The target is a bacterial protein containing a Type IV pilus assembly PilZ domain, and the binder is a nanobody; each chain is numbered sequentially.

Target sequence: MDEKRGSVRWNIILPIRYMGFAKHNEGYARTKDLSTTGACVETVEKHEPGDKLNVMFEFPDVEGTVCVESEVIWQKHSQGFQEEYNYLTGLAFRRIRDCHKQCILDYVIDHHPQQLRERWWQGV

Starting nanobody: QVQLVESGGGLVQAGGSLRLSCAASGFTSDFAIMHWYRQAPGKEREWVAAIRAGKGITHYADSVKGRFTISRDNAKNTVYLQMNSLKPEDTAVYYCNVPEYYGSGSYENYWGQGTQVTVSA

Predicted starting complex, target first:
């Protein structure tokens, strides 16, 4: 295998729910960007790097909830994008099934096809 | 080995029609989506249209809606771009493109060599 590979992030705004391991760590958020390996999400609550969250997607064309185990990689104060969402939170998907990765890809294909990119020329 | 070969380009007068073809080979199964892009000299590559395999869902850039139609012949693994009411602004090299997705969440873009479309006033 000699072809370069990487993860592409799409500018996709989706409402999501999440549940942390602490019992009061349930919340609502929305993505700012999304890939099959992670997301940048806008959250109401502060989270700490290392926090583990189960992220639940409700894709319009998929029956049922797509649940992904994730880890908070970073967080910073939001620019005040929305009054309710005070934090930008970077998530890495630590456990995501291949069929659920396909759900993300299918959503982009069906709703944002022009965001599909040619080979990764991202300045490199 | 994936190969994409475009054909059907040429010189046509404004208001005329052309039908482009993209013959795909080397895919192990159905590809998820096929795009047409175009690039005029000195300009950035521009997305034109897309068709999703299986579902047949189509999408078009605003500049071509109502004039261009993308379609697929699954039996021949060929995608077509019917271009009607052509304008000089449609002059470009037209490329077909198939992104292939991998289980890691990455993908690879395959491109054809391009076919020239020239629309004279």

Structures and outcomes alike are computed, not measured, so every binding effect here is a prediction read from modelled structures.

The first candidate combines D30R in CDR1 with S104D and S106T in CDR3. The starting binder has no settled placement on the target, so what Asp30, Ser104 and Ser106 touch cannot be said. The triple variant is predicted to be a weaker binder than the working design, which stays unchanged. Its own placement is equally unsettled, and the contacts offer no explanation.

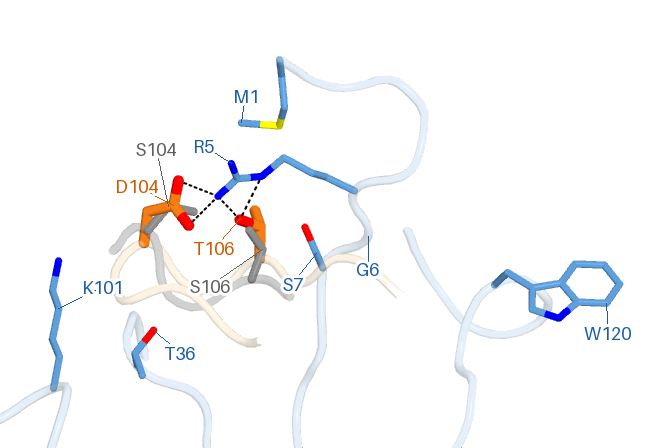
Close-up of S104D and S106T, with old side chains gray, new ones orange and target residues blue, among them Arg5, Gly6, Ser7 and Thr36. In every panel, a dashed line is a polar contact in that particular model; a bond that most other predictions lack is treated as absent in the text.

The next candidate makes D30R alone, swapping an acidic CDR1 side chain for a longer basic one. Asp30 has no contact that can be assigned. The predicted verdict is destabilizing for binding, and Asp30 stays. Arg30 gains no identifiable partner either; the reversed charge may be unwelcome, but no contact shows why.

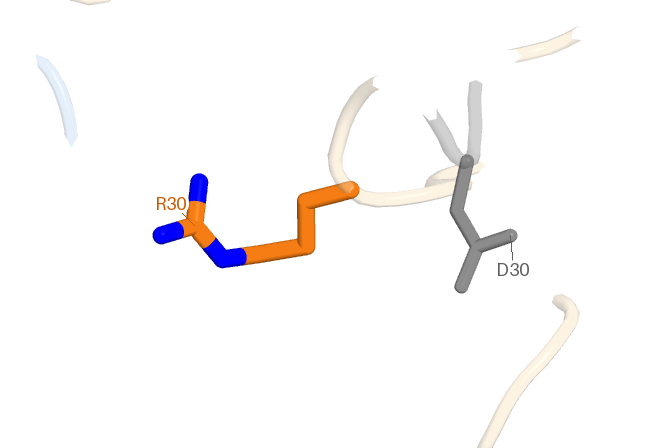
Close-up of D30R, with no target residue close enough to be drawn.

E108T, late in CDR3, replaces a charged side chain with a smaller, neutral one. Glu108 cannot yet be matched to a target residue. If this substitution is made, binding is likely to be poorer, so Glu108 is kept. The loss of negative charge is a possible cause, though the uncertain placement of Thr108 leaves that untested.

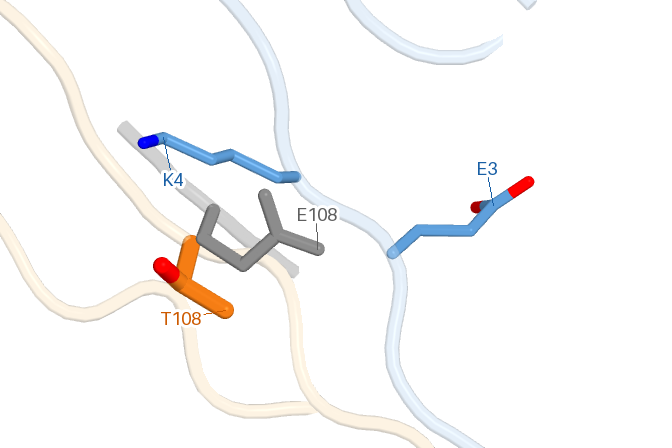
Close-up of E108T, the old binder laid onto the new pose, with target residues Glu3 and Lys4 drawn.

K55R and G103L come together in the next candidate. The first keeps a positive charge in CDR2; the second puts a hydrophobic side chain where CDR3 had none. Neither original residue has a dependable contact. According to the prediction, the pair makes the binder worse at holding the target, and neither change is carried forward. The new residues have no reliable contacts, so the result stays unexplained.

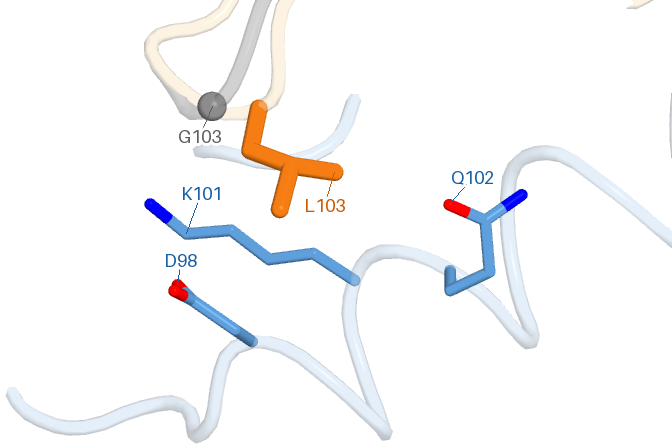
Close-up of G103L, with target residues Asp98, Lys101 and Gln102 drawn.

D30R and K55R are then paired, placing arginine in both CDR1 and CDR2. Asp30 and Lys55 still have no contacts that can be trusted. This variant is predicted to be a weaker binder than the working design, which keeps both original residues. The outcome matches that of D30R alone, but the contacts cannot divide the blame.

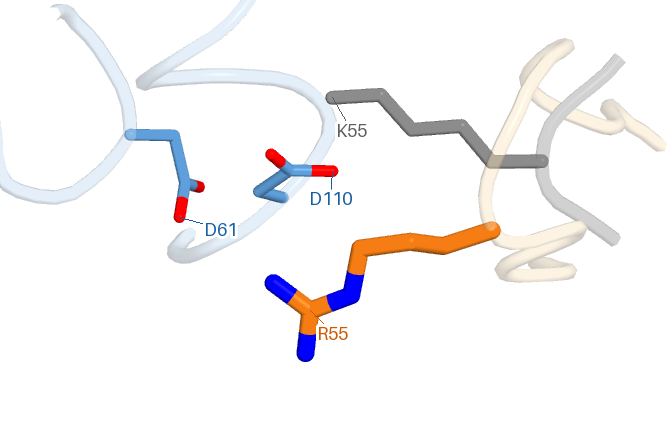
Close-up of K55R, with target residues Asp61 and Asp110 drawn.

Y101V and Y102E change two neighbouring CDR3 tyrosines, one to a smaller hydrophobic residue and one to an acid. The partners of both tyrosines are unresolved. The pair is predicted to be destabilizing for binding, and both tyrosines remain. Losing two aromatic rings is a plausible reason, although no settled interface confirms it.

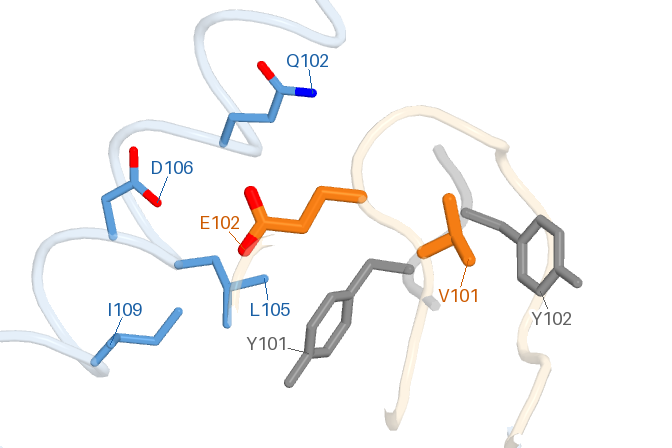
Close-up of Y101V and Y102E, the old binder laid onto the new pose, with target residues Gln102, Leu105, Asp106 and Ile109 drawn.

K55R is now tried by itself, exchanging one basic CDR2 side chain for another. Lys55 has no assignable contact. If it is made, binding is likely to be poorer, and Lys55 stays. Charge is conserved, so charge alone does not account for the drop, and Arg55 shows no reliable contact that would.

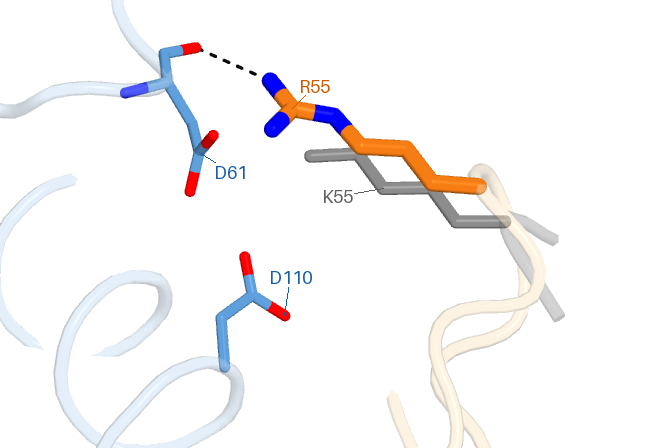
Close-up of K55R, with target residues Asp61 and Asp110 drawn.

The next candidate joins K55R and G103L with P99Q, which replaces a rigid residue near the start of CDR3 with a flexible polar one. None of the three original residues has a defined partner. According to the prediction, this combination makes the binder far better at holding the target, and all three substitutions enter the working design. The placement is now clear: Arg55 forms salt bridges with target Asp106 and Asp110, Gln99 rests against Trp120, and Leu103 lies over Asp98, Lys101 and Gln102 while its backbone hydrogen-bonds to Thr36. Since K55R and G103L without P99Q ranked worse, P99Q makes the difference in this setting, perhaps by relieving proline's rigidity.

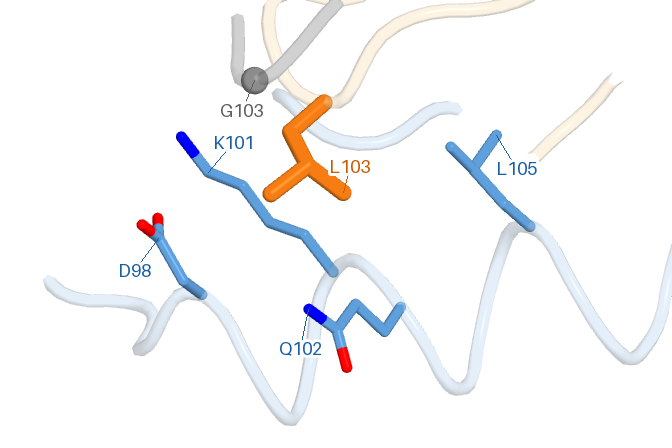
Close-up of G103L, with target residues Asp98, Lys101, Gln102 and Leu105 drawn.

G105I adds a branched side chain to a CDR3 glycine whose backbone hydrogen-bonds with the backbone of target Val8. This variant is predicted to be a far weaker binder than the working design, so Gly105 stays. The defined placement is lost, and with it that contact. The likely reason is bulk: glycine has no side chain to accommodate, and isoleucine does.

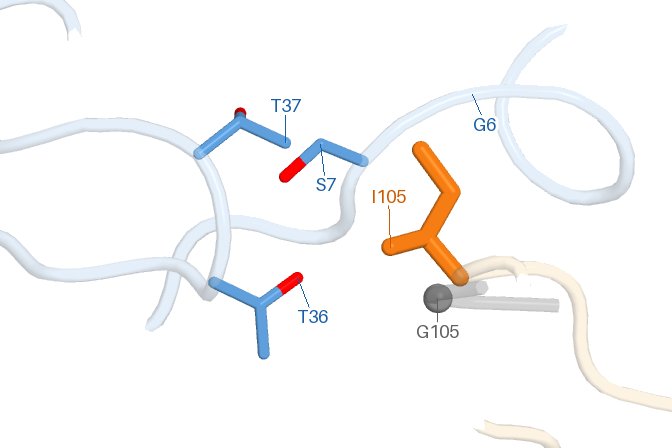
Close-up of G105I, with target residues Gly6, Ser7, Thr36 and Thr37 drawn.

H35N, L103M and N109H are tried together. His35 just grazes target Pro113, Leu103 has the contacts described above, and Asn109 sits against Trp120. The predicted verdict is strongly destabilizing for binding, and all three are dropped. Met103 still covers Asp98, Lys101 and Gln102 but loses the backbone hydrogen bond to Thr36, while Asn35 and His109 have no lasting contact. These losses fit the decline, but cannot be apportioned among the three changes.

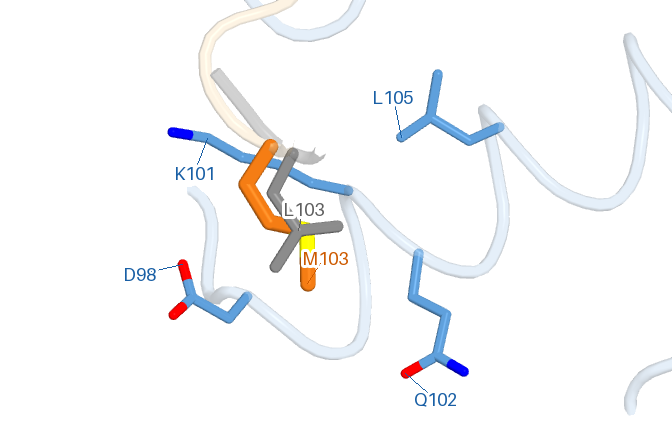
Close-up of L103M, with target residues Asp98, Lys101, Gln102 and Leu105 drawn.

R52Y replaces a CDR2 arginine that forms salt bridges with target Asp106 and Asp110 and lies against Ile109. If it is made, binding is likely to be far poorer, and Arg52 is retained. Tyr52 leaves the binder without a clear placement. A bulky aromatic side chain probably suits this acidic spot badly.

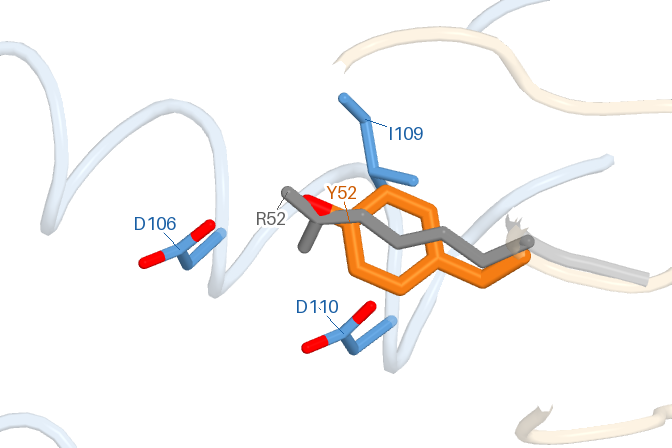
Close-up of R52Y, the variant laid onto the earlier design's pose, with target residues Asp106, Ile109 and Asp110 drawn.

S104D and S106T now return without D30R, on the working design with its settled placement. Ser104 only skims target Thr36 and Thr37, and Ser106 has no steady contact. According to the prediction, the pair makes the binder better at holding the target, and both join the working design. Thr106 now rests against Gly6 and Tyr101 reaches Leu105, while Asp104 still only skims the two threonines. Threonine's extra bulk may help, but the pair's effects are not separated.

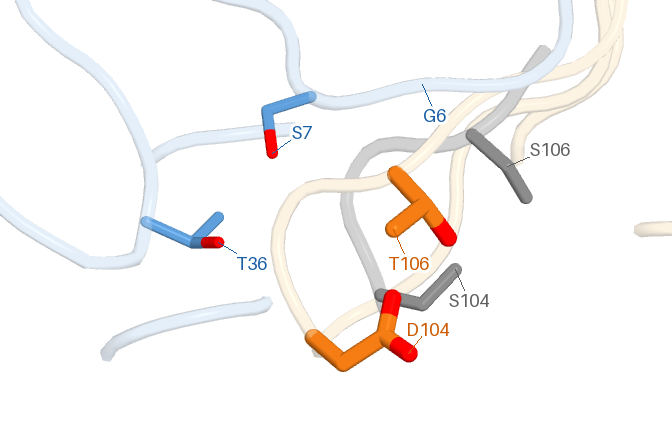
Close-up of S104D and S106T, with target residues Gly6, Ser7 and Thr36 drawn.

F31L, L103M and G105L form the next candidate. Phe31, in CDR1, packs against target Gln102, Leu105 and Ile109; Leu103 keeps its contacts; Gly105 makes backbone hydrogen bonds to Val8 and Thr36. The triple variant is predicted to be a far weaker binder than the working design, and none of it is kept. No trustworthy contacts remain at the three positions. Added bulk at 105 is a likely contributor, given the result with isoleucine, but the other two changes may also matter.

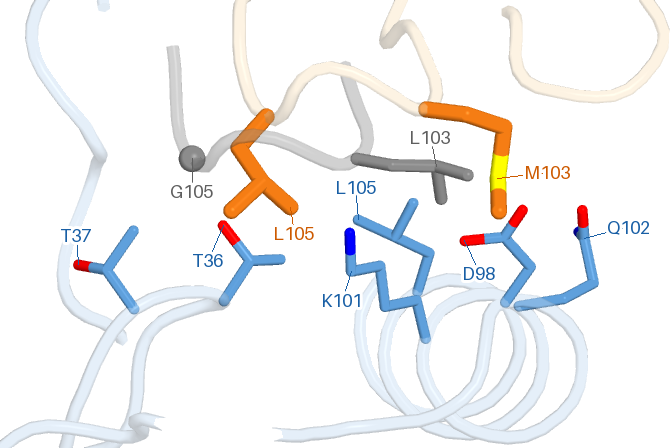
Close-up of L103M and G105L, with target residues Thr36, Thr37, Asp98, Lys101, Gln102 and Leu105 drawn.

F31I, R52K and D104R are combined next. Phe31 packs against Gln102, Leu105 and Ile109, Arg52 bridges Asp106 and Asp110, and Asp104 skims Thr36 and Thr37. The combination is predicted to be strongly destabilizing for binding, and the working design stands. The placement dissolves, so the contacts cannot show whether the lost ring, the shorter basic side chain or the reversed charge is responsible.

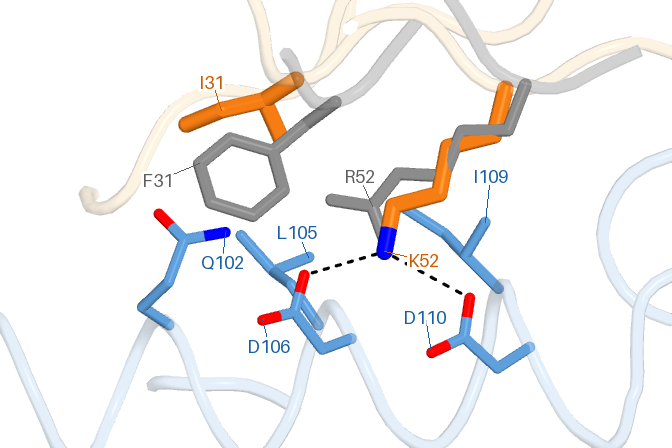
Close-up of F31I and R52K, with target residues Gln102, Leu105, Asp106, Ile109 and Asp110 drawn.

H59Y in CDR2 is paired with Y101H in CDR3. His59 packs against target Pro113, and Tyr101 against Val8, Trp10, Leu105 and Leu116. If both are made, binding is likely to be poorer, so neither is adopted. Tyr59 keeps Pro113 and gains a hydrogen bond to the backbone of Asp110, but His101 touches only Trp10 and Ile109, and Thr106 loses Gly6. The smaller, more polar histidine probably covers the hydrophobic patch less well, though the pair is not separated.

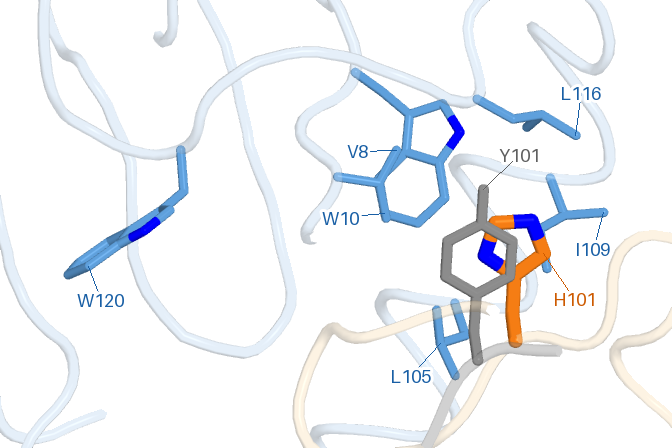
Close-up of Y101H, with target residues Val8, Trp10, Leu105, Ile109, Leu116 and Trp120 drawn.

F31N, R55K and L103R make three side chains more polar or differently basic. Phe31 packs against Gln102, Leu105 and Ile109, Arg55 bridges Asp106 and Asp110, and Leu103 covers Asp98, Lys101 and Gln102. According to the prediction, the trio makes the binder no better or worse at holding the target, and it is not carried forward. Asn31 and Arg103 each hydrogen-bond to Gln102, Arg103 keeps the backbone bond to Thr36, and Lys55 keeps only Asp110. Elsewhere, Tyr101 loses Leu105, Tyr107 loses Trp120 and Glu108 loses its salt bridge with Arg5. New polar contacts may offset these losses.

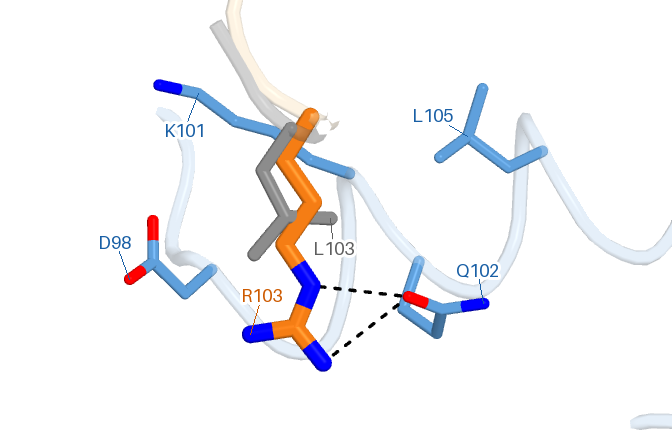
Close-up of L103R, with target residues Asp98, Lys101, Gln102 and Leu105 drawn.

R52N puts a short, neutral, polar side chain where Arg52 bridges Asp106 and Asp110 and packs against Ile109. This variant is predicted to be a stronger binder than the working design, and Asn52 is adopted. It hydrogen-bonds to Asp110 and to the backbone of Ile109, still touching Ile109. Ile33 moves from Ile109 to His112, which His35 also engages; Arg55 gives up Asp106, and Trp47 gives up Arg117. Compact hydrogen bonding at 52 probably repays the lost charge pairing.

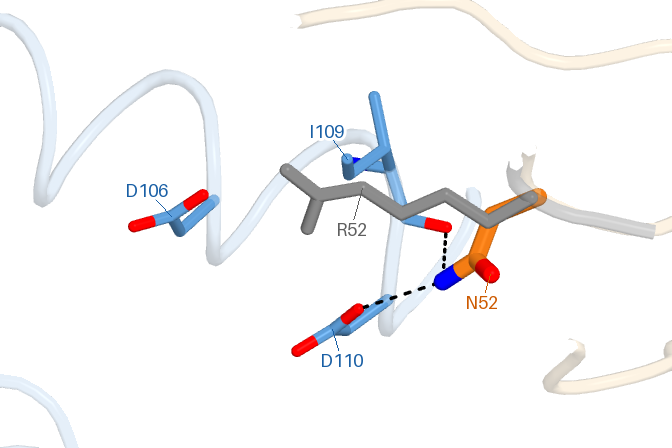
Close-up of R52N, with target residues Asp106, Ile109 and Asp110 drawn.

That last candidate is the best design overall, predicted to bind far better than the starting nanobody. It carries R52N, K55R, P99Q, G103L, S104D and S106T.

Final nanobody: QVQLVESGGGLVQAGGSLRLSCAASGFTSDFAIMHWYRQAPGKEREWVAAINAGRGITHYADSVKGRFTISRDNAKNTVYLQMNSLKPEDTAVYYCNVQEYYLDGTYENYWGQGTQVTVSA

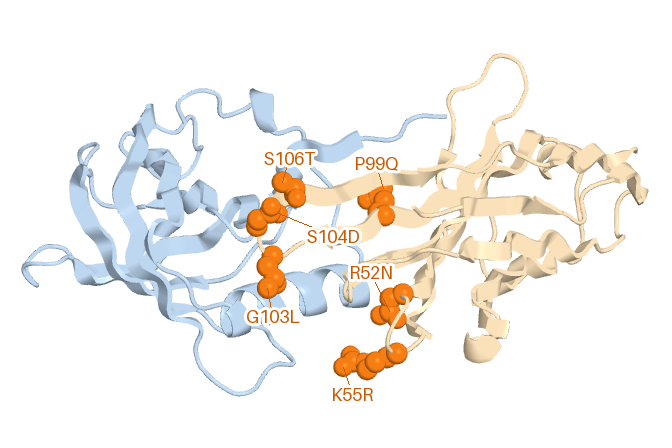
The whole final complex, target pale blue and binder pale orange, with the side chains that differ from the start as orange spheres.

The predictions favor a binder that lays CDR3 along the target's Arg5 to Val8 strand while CDR1 and CDR2 hold the helix around Leu105 to His111 and neighbouring His112. Position 105 should stay glycine: its backbone meets Val8 and Thr36, and neither larger residue tried there fares well. Position 101 favors tyrosine against Trp10, Leu105, Val108 and Ile109; valine and histidine both appear in weaker pairs.

Around Arg5, acidic and polar side chains look suitable. In the final model Asp104 and Glu108 form salt bridges with it and Thr106 a hydrogen bond, though the gains at 104 and 106 came as a pair. At 52, compact asparagine is favored over arginine, and tyrosine is best avoided. A basic residue at 55 can pair with Asp110, but whether arginine beats lysine there remains unsettled.

Glutamine at 99 is favored over proline when Arg55 and Leu103 are present. Leu103 suits the surface of Asp98, Lys101 and Gln102, yet arginine is tolerated within a neutral trio, so a hydrophobic side chain is not proven essential. Phe31 is a sound default, with the same caution about asparagine. Arginine at 30 is best avoided, since every candidate carrying it is predicted to be weaker.